# Substitutions in an antibody Fv modelled against an IS3/IS911 transposase

The starting design is an antibody Fv modelled against a bacterial IS3/IS911 family transposase, possibly a single domain of it. All structures and changes in binding described here are computational predictions, not experimental observations.

Target: MGEAKRKTYAAAFKAKVALEAIRGVKTVNEIGQEHGVHPVQVGQWKKEILEHAGTLFETKRGRETCG

Starting design: VH: EVQLVESGGGVVQPGGSLRLSCAASGFTFSDHNMHWVRQAPGKGLEWVSVIIVDGDSTYYADSVKGRFSISRDDSKNSLYLQMNSLRTEDTALYYCAKEEGNGYYGPGDNFNVLDVWGQGTTVTVSS VL: QSVLTQPPSASGTPGQRVTISCSGSSSDVGDYRANWYQQLPGTAPKLLIYSNNNRPSGVPDRFSGSKSGTSASLAISGLQSEDEADYYCAAADVDGYLVFGGGTKLTVL

Predicted complex (target, then binder):
Amino acid sequence: MGEAKRKTYAAAFKAKVALEAIRGVKTVNEIGQEHGVHPVQVGQWKKEILEHAGTLFETKRGRETCG
Amino acid sequence: EVQLVESGGGVVQPGGSLRLSCAASGFTFSDHNMHWVRQAPGKGLEWVSVIIVDGDSTYYADSVKGRFSISRDDSKNSLYLQMNSLRTEDTALYYCAKEEGNGYYGPGDNFNVLDVWGQGTTVTVSS
Amino acid sequence: QSVLTQPPSASGTPGQRVTISCSGSSSDVGDYRANWYQQLPGTAPKLLIYSNNNRPSGVPDRFSGSKSGTSASLAISGLQSEDEADYYCAAADVDGYLVFGGGTKLTVL
């Protein structure tokens, strides 16, 4: 059993998981099981990448977060 | 034995606030994701919120997002739900529920298995 | 309407086998793992079946679950009067939120 500790995910890992969810071949549940990530987090990362994809093409002065 | 006991329910007017508490015992509280689930009178179950052990990440149903805040205090084995800007449709029996497992998952592990529930605390929002 | 659809009611006589369906769609839930909860009148829900077909300790083996695609089923064999309750299926939706079916009221005649 793992110990109860805080878990942080690398940005590249979150992006990979989110892109898998966006492709739609696997469900959020399947992706969560494969990567050891709770489905609610997979769903949130999918939403974040979809909402903020445009920031990759902005200058830093023009960057805004989407709610 | 594993127990969850909710408290803090009551009668409030629309726009009001309440804070619900859930006292946990009989298990290592800090190892488990914790949920709030509600049930309006005569209706089915509706998931409200979860707090994940990975750094206390919090997630909410769209119906409560921005108004409710889930939190935990592991030193007190307690879960909380701060409910603000209450509406009549928030009237329900609110359950605290423990998720099975220790928050770390491998292939074949299960998610969202709510293996222990409290008896609920009643929230009534009426003018 | 609920993302997971259950019949609002079901009935049987003691000793019979009764099934309760839980239907999702690929657009709303995809291929999911179903959990089932029993709610006896005036009580909190209790975990009955998890991950489609597993029974927690203390749940009688006359309760069983199955799933094919986006359709899950709870079966109760050897129906008893104390099985009269509301039954809910549950899963994560395509956005990762936990959702419950609308519930099925089981009456033992």
């Amino acid at each position: 059993m793992g110990e109860a500790k805080r878990k942080t995910y690398a940005a590249a890992f979150k992006a990979k998981v989110a892109l898998e969810a966006i492709r739609g071949v696997k469900t959020v549940n399947e992706i969560g099981q494969e990567h050891g990530v709770h489905p609610v987090q997979v769903g949130q990362w999918k939403k974040e990448i979809l909402e903020h994809a445009g920031t990759l093409f902005e200058t830093k002065r023009g960057r805004e977060t989407c709610g | 034995e594993v127990q969850l006991v909710e408290s803090g329910g009551g009668v409030v007017q629309p726009g009001g606030s309440l804070r619900l508490s859930c006292a946990a015992s009989g298990f290592t509280f800090s190892d488990h994701n914790m949920h709030w689930v509600r049930q309006a009178p005569g209706k089915g179950l509706e998931w409200v919120s979860v707090i994940i052990v990975d750094g206390d990440s919090t997630y909410y149903a769209d119906s409560v997002k921005g108004r409710f805040s889930i939190s935990r205090d592991d030193s007190k084995n307690s879960l909380y739900l701060q409910m603000n800007s209450l509406r009549t449709e928030d009237t329900a029996l609110y359950y605290c529920a423990k998720e099975e497992g220790n928050g770390y998952y491998g292939p074949g592990d299960n998610f969202n298995v709510l293996d222990v529930w409290g008896q609920g605390t009643t929230v009534t929002v009426s003018s | 309407q609920s993302v997971l659809t259950q019949p609002p009611s079901a009935s049987g006589t003691p000793g019979q086998r009764v099934t309760i369906s839980c239907s999702g769609s690929s657009s709303d839930v995809g291929d999911y793992r179903a959990n089932w909860y029993q709610q006896l009148p005036g009580t909190a829900p209790k975990l009955l079946i998890y991950s489609n077909n597993n029974r927690p300790s203390g749940v009688p083996d006359r309760f069983s679950g199955s799933k094919s695609g986006t359709s899950a089923s709870l079966a109760i064999s050897g129906l008893q009067s104390e099985d009269e309750a509301d039954y809910y299926c549950a899963a994560a939706d395509v956005d990762g939120y936990l959702v419950f079916g609308g519930g099925t009221k089981l009456t033992v005649l």

The prefixes H: and L: mark the binder's heavy and light chains, each numbered sequentially; unprefixed residues belong to the target. CDR-H3 lies across Gln33, the loop from Gly36 to His38, and the basic N-terminal segment. CDR-H2 meets Lys7, His38 and the helical face bearing Val40, Gln41 and Gln44, while the light chain reaches Thr27, Asn29, Gln33 and Val40. Each mutant is built on and compared with the template, the best design so far.

## 1. H:Tyr105His

In CDR-H3, H:Tyr105 rests against Gly36 and His38. With histidine here, the mutant ranks about level with the template and is not retained. The smaller ring only grazes Lys7 and Gly36, but new contacts elsewhere, including a backbone hydrogen bond from H:Gly108 to Gln33, may compensate.

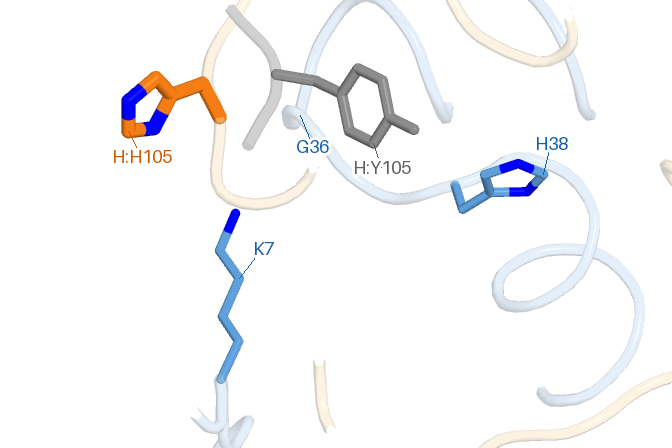
H:Tyr105His near Lys7, Gly36 and His38, with the old side chain gray, the new one orange and target residues blue. Each close-up shows one of several predicted models, with close polar atoms joined by dashes; only those that persist from model to model count as bonds in the text.

## 2. H:Asn112Tyr

H:Asn112, also in CDR-H3, hydrogen-bonds to His38. Tyrosine is strongly favored by the calculation, and this mutant becomes the template. The ring packs against His38, probably covering more of it than the small amide could. Hydrogen bonds also appear from H:Tyr105 to Lys7, H:Gly108 to Gln33 and L:Tyr97 to Lys47, although H:Asp54 and H:Tyr104 lose their packing against Lys7.

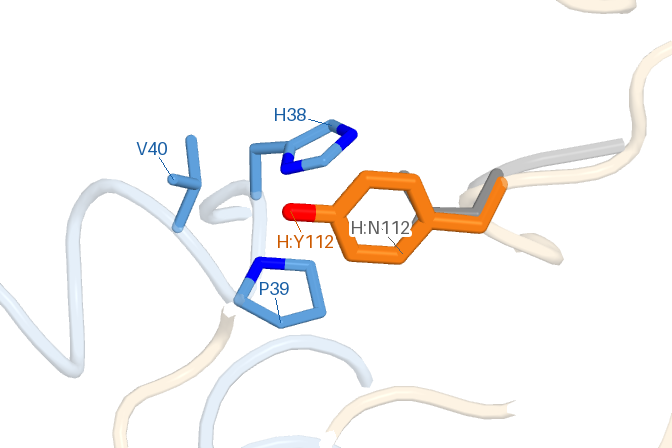
H:Asn112Tyr beside His38, Pro39 and Val40.

## 3. H:Tyr59Arg

The CDR-H2 residue H:Tyr59 covers Val40, Gln41 and Gln44. The arginine mutant ranks far lower. It keeps only Val40, and both L:Gly96 and L:Tyr97 lose contacts with that valine. A flexible, charged chain is probably a poor replacement for a flat ring on this uncharged patch.

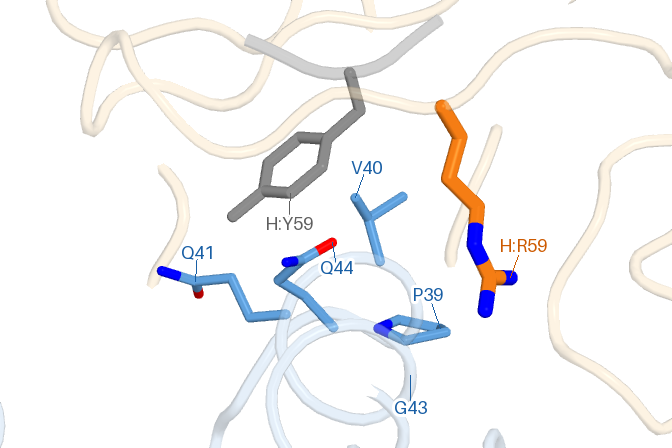
H:Tyr59Arg with Val40, Gln41 and Gln44.

## 4. L:Gly96Asn

L:Gly96 in CDR-L3 makes a backbone-to-backbone hydrogen bond with Val40. The calculation strongly disfavors asparagine. No reliable bound arrangement emerges, so the cause is uncertain: there may be no room for a side chain, or the loop may need glycine's conformational freedom.

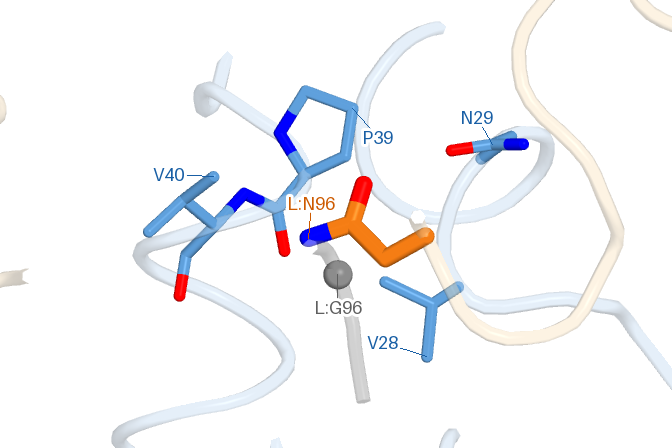
L:Gly96Asn near Val28, Asn29, Pro39 and Val40.

## 5. H:Asp54Tyr + H:Tyr105Leu + H:Asn110Thr

H:Asp54 in CDR-H2 hydrogen-bonds to Gln41, H:Tyr105 bonds to Lys7 through backbone and touches Gly36, and H:Asn110 brushes Gln33. The combination ranks much lower. H:Tyr54 leans on Lys7 and Tyr9, H:Leu105 scarcely reaches Lys7, and H:Thr110 has no consistent partner. The binder shifts, losing light-chain contacts with Gln33 and Lys47. Lost hydrogen bonds may contribute, but no single substitution can be blamed.

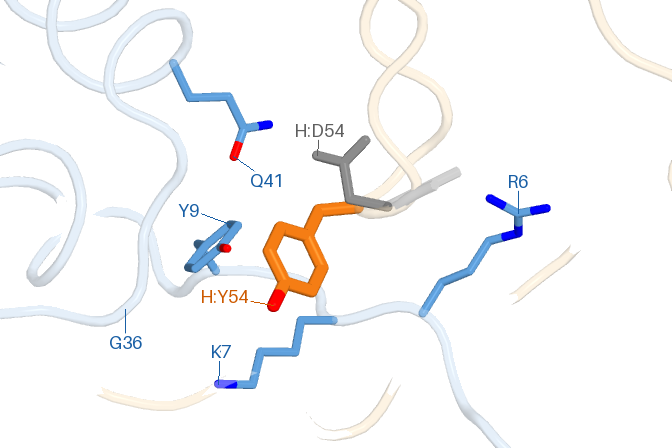
H:Asp54Tyr with Lys7, Tyr9 and Gln41.

## 6. H:Gly55Asp + H:Phe111Tyr + L:Asn53Ser

H:Gly55 in CDR-H2 skims Arg6, and H:Phe111 in CDR-H3 nestles among Gly32, Gln33, Val37, His38 and Pro39. L:Asn53 in CDR-L2 makes no lasting contact. The ranking is essentially unchanged, so the template stays.

H:Asp55 now touches Tyr9 and hydrogen-bonds to Gln41, H:Tyr111 bonds to the backbone of Gly32 and Val37, and L:Ser53 remains disengaged. These gains may be offset by the loss of the bonds from H:Tyr105 to Lys7 and H:Gly108 to Gln33.

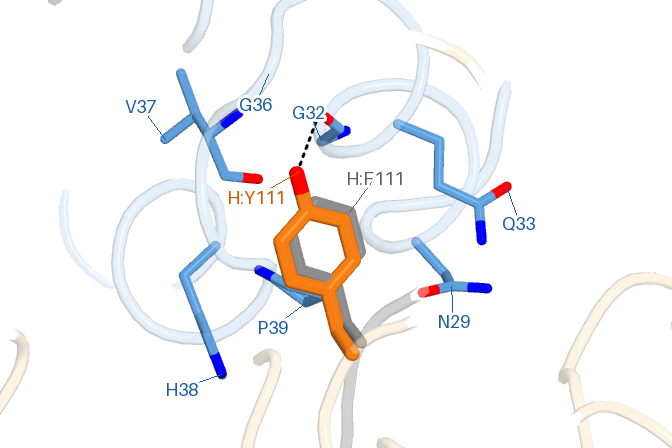
H:Phe111Tyr among Gly32, Gln33, Val37, His38 and Pro39.

## 7. H:Asp54Glu + H:Gly55Ile + H:Pro107Gly

H:Asp54 bonds to Gln41, whereas H:Gly55 has only a marginal contact with Arg6, as does H:Pro107 with Gln33 and Glu34. This mutant is heavily disfavored. None of the new residues engages firmly, and H:Tyr105 and H:Gly108 lose their backbone bonds. Glutamate preserves the charge but not the Gln41 bond, suggesting that length matters, though a bulkier neighbour or a looser CDR-H3 could equally be responsible.

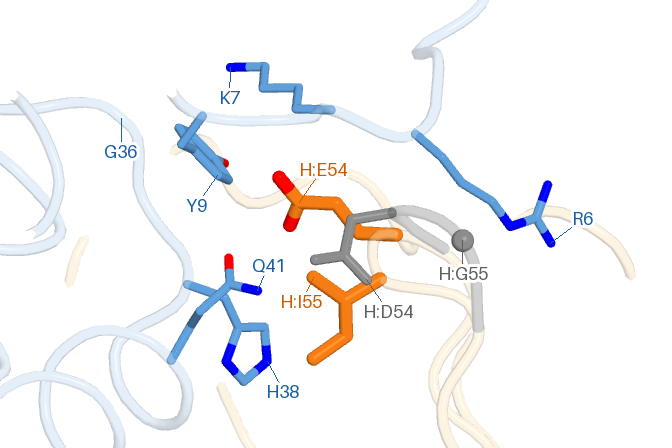
H:Asp54Glu and H:Gly55Ile near Arg6, Lys7, Tyr9 and Gln41.

## 8. H:Tyr105Arg + H:Gly106Arg + H:Pro107Ser

Within CDR-H3, H:Tyr105 contacts Lys7 and Gly36, H:Gly106 brushes Gln33 and Gly36, and H:Pro107 brushes Gln33 and Glu34. The calculation neither favors nor disfavors the set, which is not kept. H:Arg105 reproduces the tyrosine's contacts, H:Arg106 stays peripheral, and H:Ser107 bonds to the Glu34 backbone. This stretch appears tolerant, perhaps because its hydrogen bonds involve backbone.

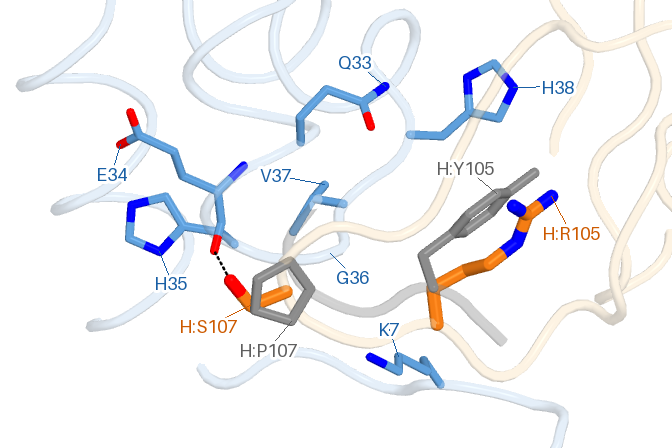
H:Tyr105Arg and H:Pro107Ser with Lys7, Glu34 and Gly36.

## 9. H:Gly55Asp + H:Tyr104Pro + H:Phe111Tyr

H:Gly55 lies loosely by Arg6 and H:Tyr104 by Ala4 and Lys5, while H:Phe111 fills its site between Gly32 and Pro39. The mutant ranks higher, and all three substitutions enter the template.

H:Asp55 engages Tyr9 and Gln41, H:Pro104 sits against Lys5 and Lys7, and H:Tyr111 bonds to the Val37 backbone. H:Asp54 gains a salt bridge and a backbone bond with Lys7. Mutant 6 shares the substitutions at H:55 and H:111 without improving, so proline may make the difference by stiffening the loop. That mutant also carries L:Asn53Ser, however, and proline is never tested alone.

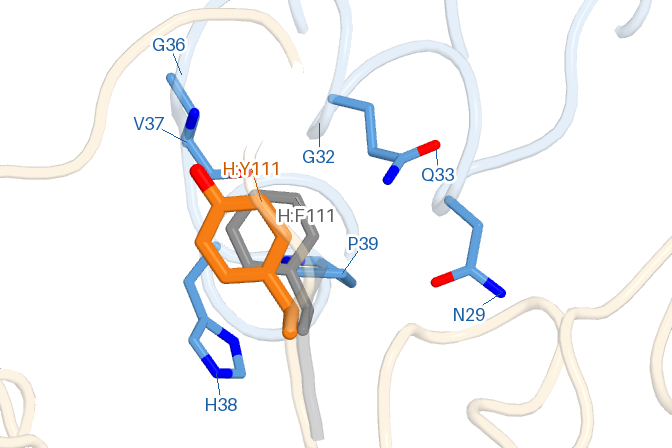
H:Phe111Tyr beside Val37, His38 and Pro39.

## 10. H:Tyr59Asn + H:Pro107Met + H:Tyr111Val

H:Tyr59 spans Val40, Gln41 and Gln44, and H:Tyr111 contacts Val37, His38 and Pro39. H:Pro107 only skirts Gln33, Glu34 and Gly36. The substitutions together rank far below the template, and the complex cannot be modelled with confidence. Removing two well-packed rings is a plausible cause, although the individual effects cannot be separated.

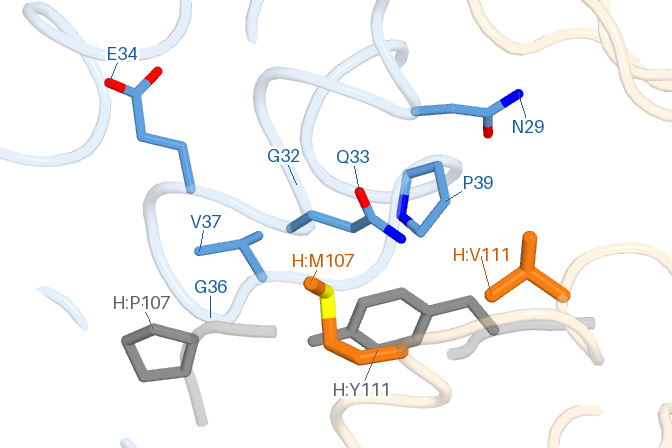
H:Tyr111Val and H:Pro107Met near Gln33, Glu34, Val37 and Pro39.

## 11. L:Gly30Met

L:Gly30 in CDR-L1 makes a glancing contact with Thr27. Methionine leaves the ranking about where it was and is not adopted. Its contact with Thr27 is just as slight, suggesting an edge position that accommodates bulk without rewarding it.

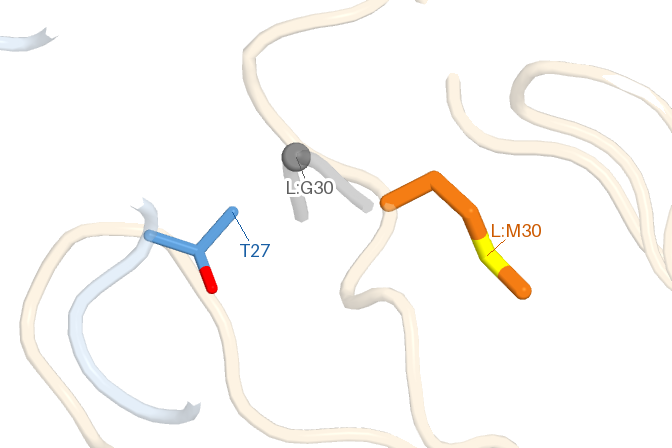
L:Gly30Met beside Thr27.

## 12. H:Asp56Thr + H:Tyr112Phe + L:Asp95Thr

H:Asp56 in CDR-H2 forms a salt bridge with Arg6, H:Tyr112 lies against His38, and L:Asp95 in CDR-L3 grazes Gly43 and Gln44. The mutant is strongly disfavored. All three replacements keep these neighbours, but H:Thr56 cannot form the salt bridge, and the one between H:Asp31 and Lys5 also disappears. Lost charge pairing is a likely contributor; the value of the H:Tyr112 hydroxyl remains unresolved.

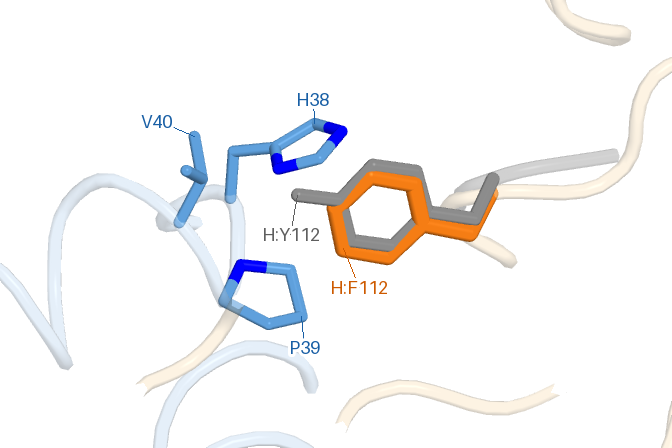
H:Tyr112Phe with His38, Pro39 and Val40.

## 13. L:Gly96Ser

In the present template, L:Gly96 only lightly contacts Val28, Pro39 and Val40. Serine ranks far lower and, like asparagine, yields no dependable complex. That even a small side chain is disfavored suggests a need for glycine's compactness or backbone geometry, which its sparse contacts would not reveal.

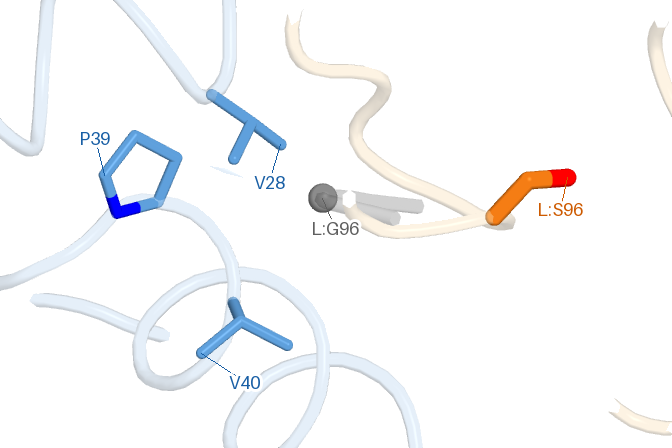
L:Gly96Ser, overlaid on the template's pose, near Val28, Pro39 and Val40.

## 14. H:Asn33Ala + H:Tyr105Ala + L:Asp95Asn

H:Asn33 in CDR-H1 just reaches His38, H:Tyr105 has its backbone bond with Lys7, and L:Asp95 borders Gly43 and Gln44. This combination ranks lower. H:Ala33 loses contact, H:Ala105 merely brushes Gln33, and L:Asn95 stays marginal. H:Asp54 also loses its Lys7 salt bridge and H:Asp55 its Tyr9 contact, so the penalty may arise indirectly, through loosening of CDR-H2.

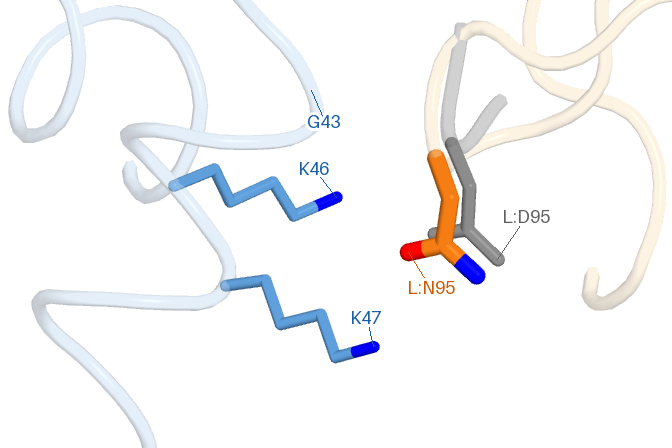
L:Asp95Asn near Gly43, Lys46 and Lys47.

## 15. H:Asp55Asn + H:Pro104Arg + L:Asp31Tyr

H:Asp55 engages Tyr9 and Gln41, H:Pro104 abuts Lys5 and Lys7, and L:Asp31 in CDR-L1 skims Thr27. The calculation disfavors this mutant by a wide margin. The replacements make only faint contacts, and the bonds from H:Asp54 to Lys7 and H:Ser57 to Gln41 are lost. Removing an acid and adding arginine near the basic N-terminal segment is probably unfavorable, though the light-chain substitution may also contribute.

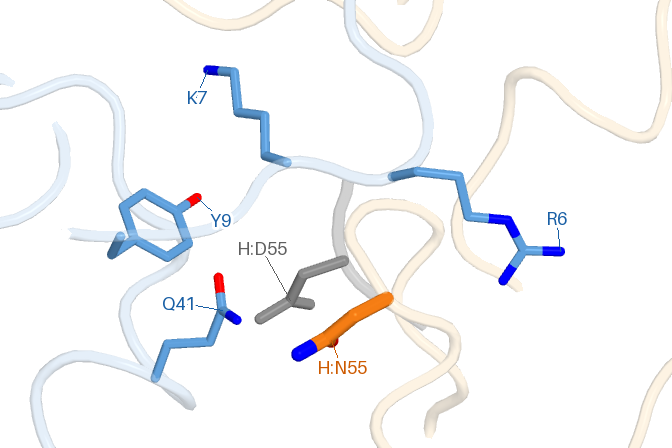
H:Asp55Asn with Arg6, Lys7, Tyr9 and Gln41.

## 16. H:Glu99Phe

At the base of CDR-H3, H:Glu99 hydrogen-bonds to His38. The phenylalanine mutant ranks lower. Its ring finds no stable contact, and the bonds from H:Tyr111 to Val37 and H:Asp31 to Lys5 vanish. His38 seems to need a polar partner here, in contrast to the ring favored at H:112.

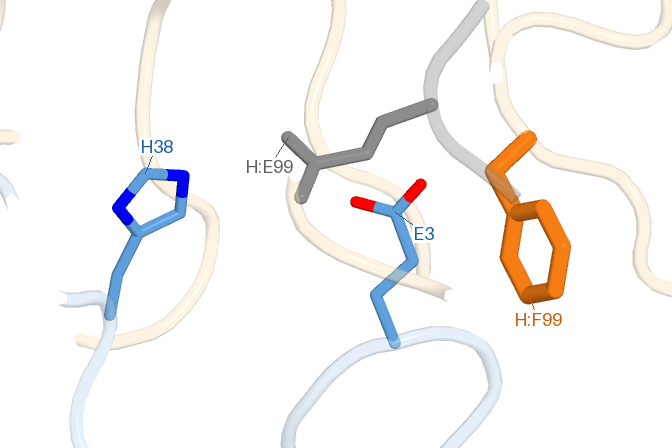
H:Glu99Phe with Glu3 and His38.

## 17. H:Tyr111Glu

H:Tyr111 lies along Val37, His38 and Pro39 and bonds to the Val37 backbone. Glutamate is strongly disfavored. It retains only Pro39, and the salt bridge from H:Asp31 to Lys5 breaks. The site probably needs a ring's broad surface and offers no clear partner for a carboxylate.

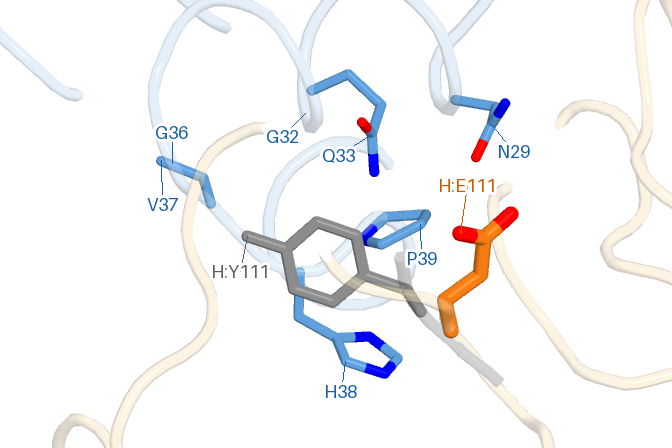
H:Tyr111Glu among Val37, His38 and Pro39.

## The final design and what the target favors

The best design is mutant 9, which carries H:Gly55Asp + H:Tyr104Pro + H:Phe111Tyr + H:Asn112Tyr with an unchanged light chain. It ranks far higher than the start, and its interface is predicted with moderate confidence.

Final design: VH: EVQLVESGGGVVQPGGSLRLSCAASGFTFSDHNMHWVRQAPGKGLEWVSVIIVDDDSTYYADSVKGRFSISRDDSKNSLYLQMNSLRTEDTALYYCAKEEGNGPYGPGDNYYVLDVWGQGTTVTVSS VL: QSVLTQPPSASGTPGQRVTISCSGSSSDVGDYRANWYQQLPGTAPKLLIYSNNNRPSGVPDRFSGSKSGTSASLAISGLQSEDEADYYCAAADVDGYLVFGGGTKLTVL

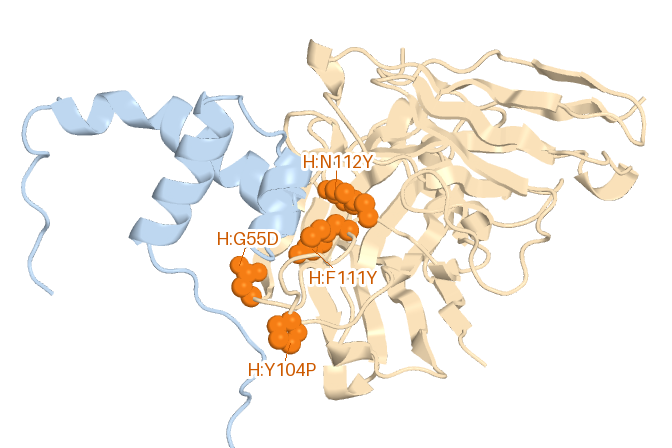
The final complex, with the target pale blue, the binder pale orange and side chains that differ from the start as orange spheres.

The predictions favor aromatic coverage of the surface from Val37 to Gln44: tyrosine at H:112 against His38, tyrosine at H:59 over Val40, Gln41 and Gln44, and a ring at H:111 beside Pro39. His38 also benefits from a hydrogen-bonding partner, H:Glu99. These preferences have support from single substitutions.

The basic N-terminal segment appears to favor acids, with H:Asp31, H:Asp54 and H:Asp56 pairing with Lys5, Lys7 and Arg6, respectively. H:Asp55 bonds to Gln41, and H:Pro104 lies against the lysines. The evidence here comes from combined substitutions and is less specific.

L:30 and H:105 to H:107 tolerate some variation, without predicted gain. The calculations argue against adding a side chain at L:96, replacing the rings at H:59 or H:111 with charged residues, putting a nonpolar ring at H:99, and, more tentatively, removing acids from CDR-H2.